User: The target is a DUF924 domain-containing protein from Rubrobacteraceae, possibly one domain of it: MSSPEEILSYWFPKEDIFDTDRATFGRQMQWWFQGGPEVDREISERFGQVLEQARGGELDHWSETPRGRLSLIVVLDQFSRNVYRGSPLSYSQDQKALELAVEGIDLGMDRELSPMERIFFWMPIGHSEDLALQQRSVRHAEEEAQNAPSHLRAEAEFGVSQAKAARDVIARFGRHPHRNEILGRDSTPEELEYLRTETPPHMRRPPS

The starting design is a 65-residue minibinder: MISFEELREQVEFFLRNGRPISDEEFDEFVELIEEFLQDEDNPPSRDEAERLLFRLRFHHFFLNR

Predicted structure:
């Protein structure tokens, strides 16, 4: 049976990522952000059962401690995205993860975690389609940027700009339009224009 | 051949506007940036290319999860 510490050791293999050099930090961020089919398979094989137990409420007692709550949030919020990539099931645990995050913050549990651990503790708030929660996510990113070590300040400030962009999407559309197709939601004409992903013709070079 | 500055401008269009990038366009951008990292005869610093790649990946993950 998996434990909170097994989950956290897997997701946070470096004791203090902010004390590492930029290259090491970048490789860890690449692993989290880009992952790929091998990471998806590893998570499915090692932690697929723990994800099903978490979905069923069997691990809710993990939420009684800060690190246990973080591990449950990572399983519900992050592992769902690896295990169910391309399916609506990727998002189906988001509400439970959000409730865990908000309650944990109200209890001060996020304050007992390291900076990178707090970012993932807060991440369900950034996944929300609620404008007030998105505004909170911007303030979380700003707090992290204020506390970032000098060699990572540019990366942290970029994170603030991305949190603001996500908030602006929710302010404009009331939802994440990039999820519409997966969730079977019809896009509005404005959302379709936003979702147009091609480089504008005046900025492209013809293929040689 | 696209210059590194032209490539950066194209990537920055998506980053500045908070717009999602398709998996296909993302893969093309990654491949192009990686070619500059491998090309000893072109002038972008390795640091500049690595920073652009970090921002591209962060943006893609953040807006497509």
């Amino acid at each position: 049976m998996s434990s909170p510490e097994e989950i956290l050791s897997y997701w946070f293999p470096k004791e203090d990522i902010f004390d590492t050099d930029r290259a090491t930090f970048g490789r860890q961020m690449q692993w989290w952000f880009q992952g790929g089919p091998e990471v998806d398979r590893e998570i499915s094989e090692r932690f697929g059962q723990v994800l099903e137990q978490a979905r069923g409420g069997e691990l809710d007692h993990w939420s009684e401690t800060p690190r246990g709550r973080l591990s449950l949030i990572v399983v519900l919020d992050q592992f769902s995205r690896n295990v169910y990539r391309g399916s609506p099931l990727s998002y189906s645990q988001d509400q439970k993860a959000l409730e865990l995050a908000v309650e944990g913050i109200d209890l001060g549990m996020d304050r007992e975690l390291s900076p990178m651990e707090r970012i993932f503790f807060w991440m369900p708030i950034g996944h929300s389609e609620d404008l007030a929660l998105q505004q909170r996510s911007v303030r979380h990113a700003e707090e992290e940027a204020q506390n970032a070590p000098s060699h990572l300040r540019a990366e942290a400030e970029f994170g603030v700009s991305q949190a603001k962009a996500a908030r602006d999407v929710i302010a404009r559309f009331g939802r994440h339009p990039h999820r519409n197709e997966i969730l079977g939601r019809d896009s509005t004409p404005e959302e379709l224009e936003y979702l147009r992903t091609e480089t504008p013709p005046h900025m492209r070079r013809p293929p040689s | 051949m696209i210059s590194f500055e032209e490539l950066r401008e194209q990537v920055e269009f998506f980053l500045r506007n908070g717009r999602p990038i398709s998996d296909e366009e993302f893969d093309e951008f990654v491949e192009l940036i990686e070619e500059f990292l491998q090309d000893e005869d072109n002038p972008p610093s390795r640091d500049e290319a690595e920073r652009l790649l970090f921002r591209l990946r962060f943006h893609h993950f953040f807006l497509n999860r």

How does it sit?

Model: Mostly on its third helix, where Phe54, Phe58, Phe61 and Phe62 cover a target surface including Met29, Phe33, Phe158 and Gln162. Its first helix and the following loop reach target Tyr194, Thr199 and Pro200. All structures and outcomes here are computed, with predicted complexes scored at the interface, rather than measured.

User: What does changing binder phenylalanine 13 to tyrosine do?

Model: The design scores about the same, so the start remains the running best. Phe13 rests against target Pro200, while tyrosine finds no lasting partner, suggesting that contact matters little.

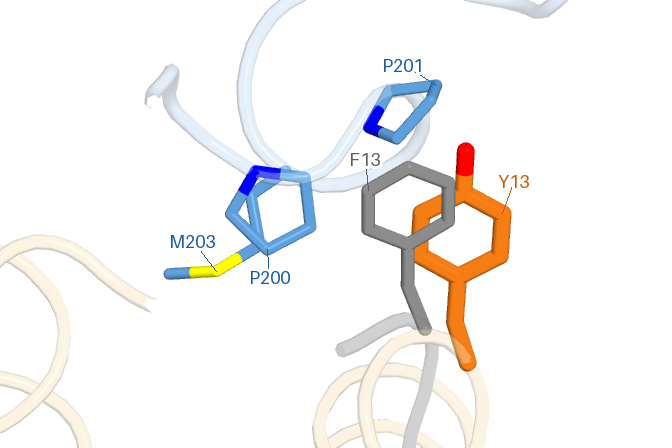
Phenylalanine 13 to tyrosine, with the old side chain gray, the new one orange, and target Pro200, Pro201 and Met203 blue. The close-ups each come from a single predicted structure, whose polar contacts are dashed; a bond that most other predictions lack is treated as absent in the text.

User: And phenylalanine 54 to methionine?

Model: It is a poorer predicted binder. Methionine keeps target Phe25 and Glu155 but loses Met29. A broad ring probably fills this partly hydrophobic patch better than a slender chain.

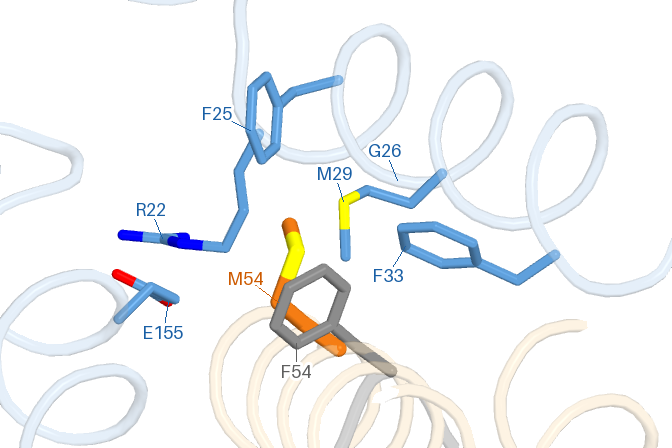
Phenylalanine 54 to methionine, near target Phe25, Met29 and Glu155.

User: Arginine 57 to histidine?

Model: The score is essentially level, and arginine stays. Both residues touch target Gln30 from the third helix. Histidine gives up the hydrogen bond to target Gln34, while contacts appear elsewhere with target Thr197 and Thr199.

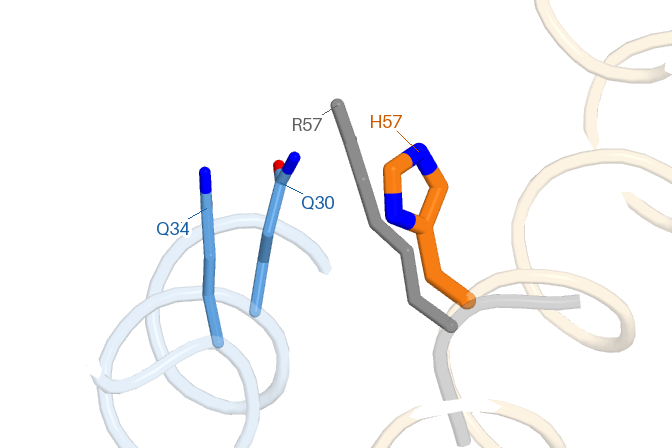
Arginine 57 to histidine, beside target Gln30 and Gln34.

User: Arginine 55 to valine?

Model: This is predicted to bind far worse. Arg55 lies against target Phe158, and with valine the binder cannot be placed reliably. Valine is short and branches next to the backbone, which may cost both reach and stability in the third helix.

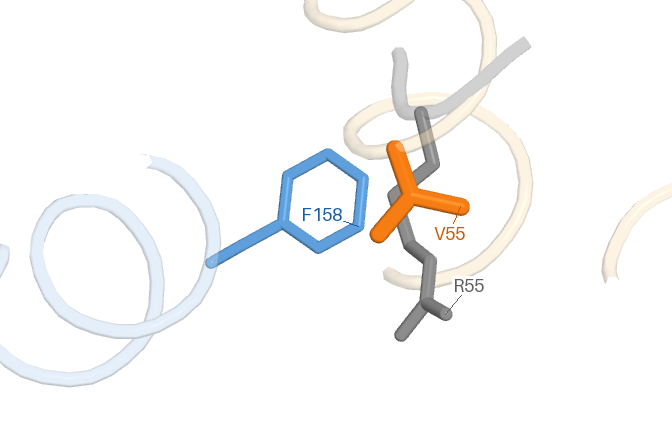
Arginine 55 to valine, with target Phe158.

User: What about arginine 57 to tyrosine?

Model: It is inferior by the score. Tyrosine leaves target Gln30 and Gln34 for Met29. Since histidine loses the Gln34 hydrogen bond harmlessly, the likelier cause is the bulkier ring or the move away from Gln30.

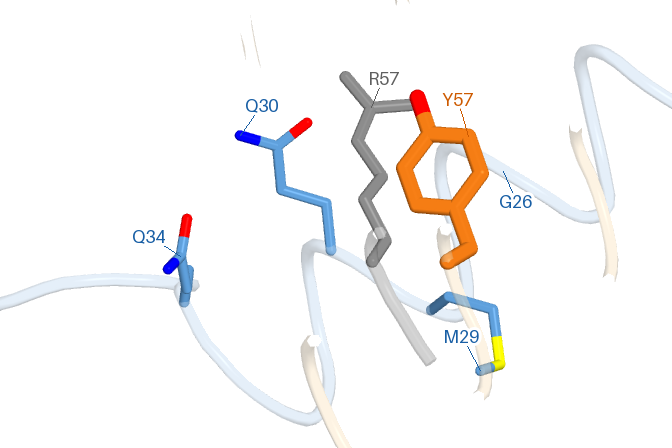
Arginine 57 to tyrosine, among target Met29, Gln30 and Gln34.

User: Arginine 55 to isoleucine?

Model: It is a far poorer predicted binder. Where arginine meets target Phe158, there is again no dependable arrangement to inspect. Isoleucine branches as valine does, so hydrophobicity apparently cannot make up for that shape.

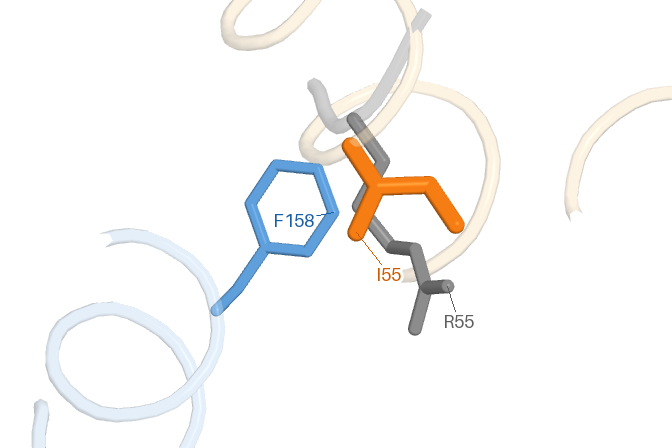
Arginine 55 to isoleucine, with target Phe158.

User: Leucine 63 to phenylalanine?

Model: This is predicted to bind better and becomes the running best. Leu63, at the end of the third helix, hydrogen-bonds to target His178 through its backbone. Phenylalanine adds packing against target Ala165 and Ala166, whose small side chains plausibly leave room for a flat ring.

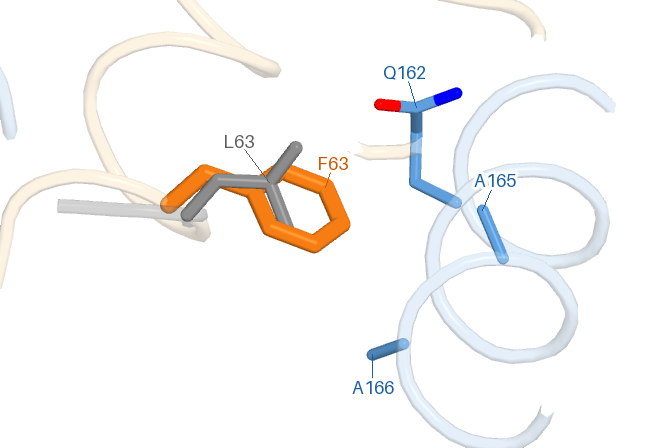
Leucine 63 to phenylalanine, near target Gln162, Ala165 and Ala166.

User: Arginine 51 to methionine together with arginine 55 to glutamine?

Model: The pair is superior by the score, and both carry forward. In the third helix, Arg51 only grazes target Ala154, whereas methionine settles against Ala154 and Glu155. Gln55, unbranched near the backbone, keeps target Phe158. Elsewhere, binder Phe63 gains target Gln162, and binder Phe58 loses target Met29. Closer packing or less positive charge may help, but neither substitution can be credited alone.

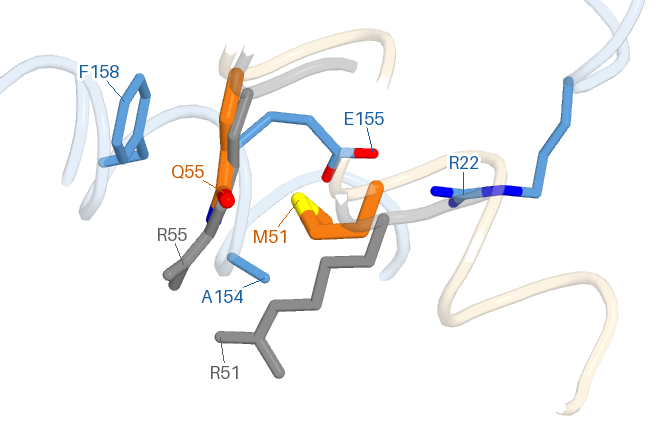
Arginine 51 to methionine and arginine 55 to glutamine, with target Ala154, Glu155 and Phe158.

User: Histidine 59 to phenylalanine?

Model: Predicted binding is worse. His59, in the third helix, hydrogen-bonds to target Gln162, while phenylalanine has no polar ring atoms and merely brushes it. That amide seems to need a polar partner.

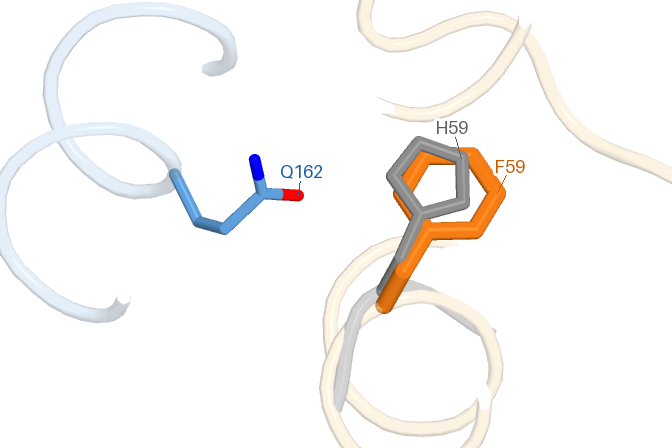
Histidine 59 to phenylalanine, beside target Gln162.

User: Phenylalanine 13 to tryptophan?

Model: The score hardly moves, so the running best stands. The larger ring extends from target Pro200 to Glu198 and Thr199, but wider contact brings no evident benefit.

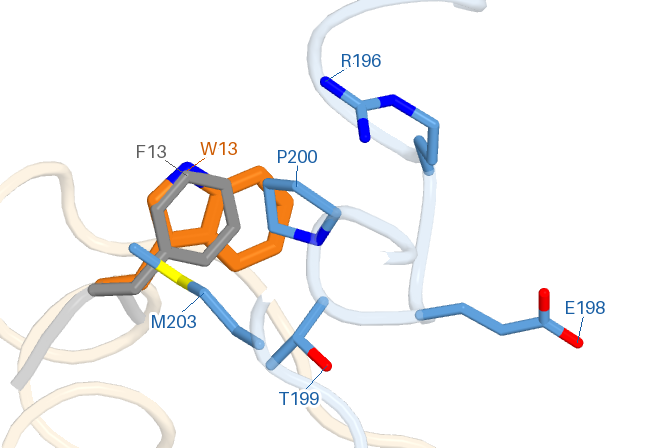
Phenylalanine 13 to tryptophan, along target Glu198, Thr199 and Pro200.

User: Glutamate 31 to aspartate with phenylalanine 63 to tyrosine?

Model: This design is far inferior by the score. Position 31, in the second helix, has no stable target contact either way. Tyr63 keeps the backbone bond to target His178, but trades packing on target Gln162, Ala165 and Ala166 for a hydrogen bond to the Ala166 backbone. The hydroxyl may displace the ring, or aspartate may weaken its helix; the effects cannot be separated.

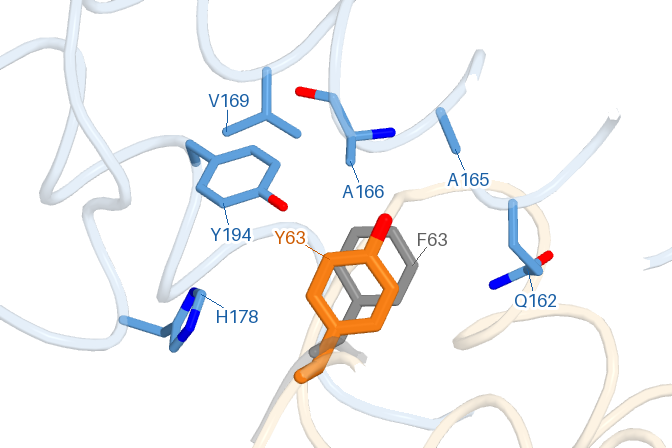
Phenylalanine 63 to tyrosine, near target Gln162, Ala165, Ala166 and His178.

User: Phenylalanine 13 to tryptophan, leucine 15 to phenylalanine and arginine 19 to leucine?

Model: Together they make a better predicted binder, the new running best. Position 13 shifts from target Pro200 to His202 and Met203. Phe15, also in the first helix, keeps leucine's contacts with target Phe158 and Gln162. In the loop, Leu19 stays against target Tyr194 without arginine's hydrogen bonds to the target backbone. Added hydrophobic surface may explain the gain. Tryptophan alone is neutral, so the other substitutions or the combination seem necessary.

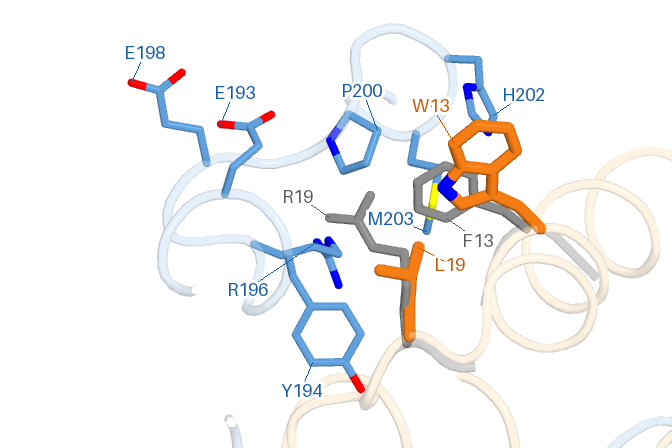
Arginine 19 to leucine and phenylalanine 13 to tryptophan, with target Tyr194, Pro200, His202 and Met203.

User: What about returning tryptophan 13 to phenylalanine?

Model: It scores much the same, and tryptophan stays. Phenylalanine touches target Thr197 and Pro200 instead of His202 and Met203. This points to Phe15, Leu19 or both as the source of the binder's previous gain.

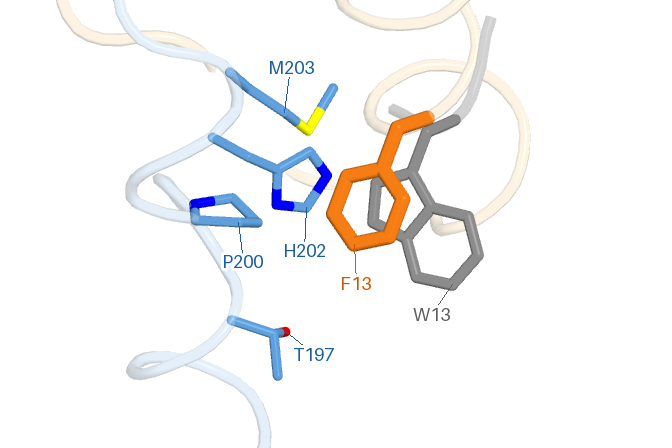
Tryptophan 13 to phenylalanine, near target Thr197, Pro200, His202 and Met203.

User: Serine 22 to lysine?

Model: Predicted binding is about unchanged, so serine remains. This loop residue has no regular partner, while lysine reaches target Glu198. Despite the opposite charges, no salt bridge appears.

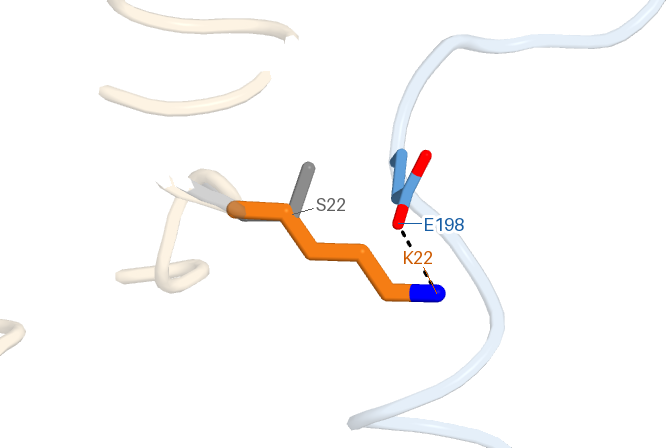
Serine 22 to lysine, beside target Glu198.

User: Aspartate 47 to glutamate?

Model: It roughly ties with the running best and is not kept. Asp47, in the third helix, forms a salt bridge with target Arg22 in the starting design, but here neither acid holds a target contact.

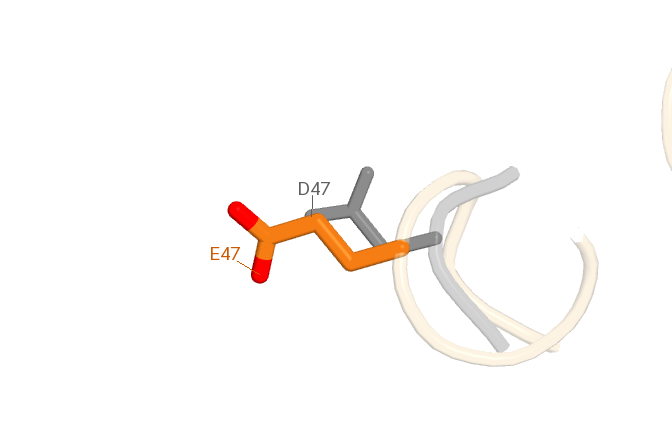
Aspartate 47 to glutamate, with no target residue near enough to draw.

User: Phenylalanine 61 to tyrosine with phenylalanine 62 to leucine?

Model: The score is comparable, and both phenylalanines stay. Tyr61 keeps target Phe33 and Met123, loses Trp32 and hydrogen-bonds to Gln78. The smaller Leu62 keeps target Gln162 and Ala166 but loses Ala163. Gains and losses may cancel.

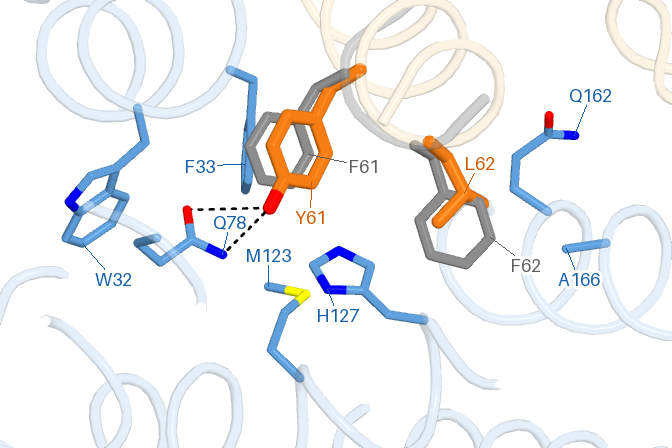
Phenylalanine 61 to tyrosine and phenylalanine 62 to leucine, among target Trp32, Phe33, Gln78, Met123, Gln162 and Ala166.

User: Tryptophan 13 to glutamate, phenylalanine 15 to tyrosine and proline 20 to leucine?

Model: The result is a poorer predicted binder. Glu13 loses target His202 and Met203. Tyr15 keeps target Phe158 but loses the backbone hydrogen bond to Gln162, and loop position 20 moves from target Tyr194 to His178. Lost ring packing or a looser loop could be responsible, though no single substitution is isolated.

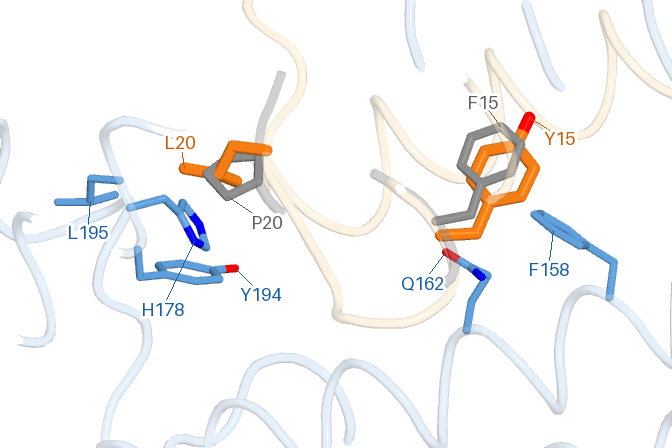
Proline 20 to leucine and phenylalanine 15 to tyrosine, with target Phe158, Gln162, His178 and Tyr194.

User: Which design is best overall?

Model: The one carrying Trp13, Phe15, Leu19, Met51, Gln55 and Phe63: MISFEELREQVEWFFRNGLPISDEEFDEFVELIEEFLQDEDNPPSRDEAEMLLFQLRFHHFFFNR

It is predicted to bind far better than the start, with a confidently modelled interface.

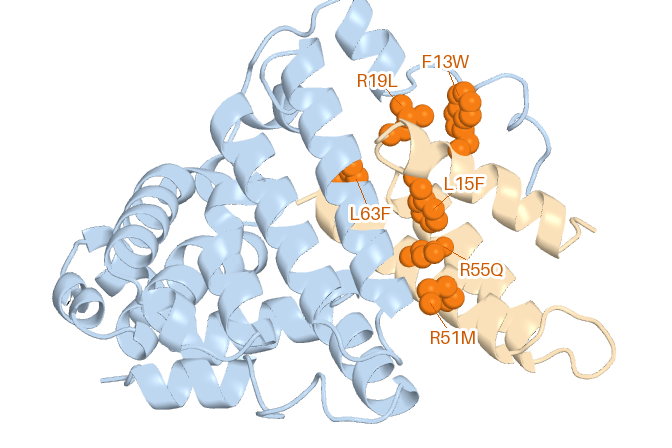
The final complex, with the target pale blue, the binder pale orange and side chains that differ from the start as orange spheres.

User: What does this target want from a binder?

Model: The predictions favor an aromatic face on the third helix: Phe54 against target Met29, Phe58 and Phe61 around target Phe33, and Phe62 and Phe63 over target Ala166. Position 58 is untested, and tyrosine 61 with leucine 62 is tolerated. Beside that face, they favor a hydrogen-bonding His59 for target Gln162, and flexible Met51 with Gln55 for target Glu155 and Phe158. Hydrophobic Phe15 and Leu19, taken together, suit target Phe158 and Tyr194. Binder position 13 accepts several aromatic rings, while the substitutions at 22 and 47 make little difference.

In the binder, the predictions most clearly disfavor valine or isoleucine at 55, and tyrosine 63 paired with aspartate 31. They also count against methionine 54, tyrosine 57, phenylalanine 59, and the combination of glutamate 13, tyrosine 15 and leucine 20.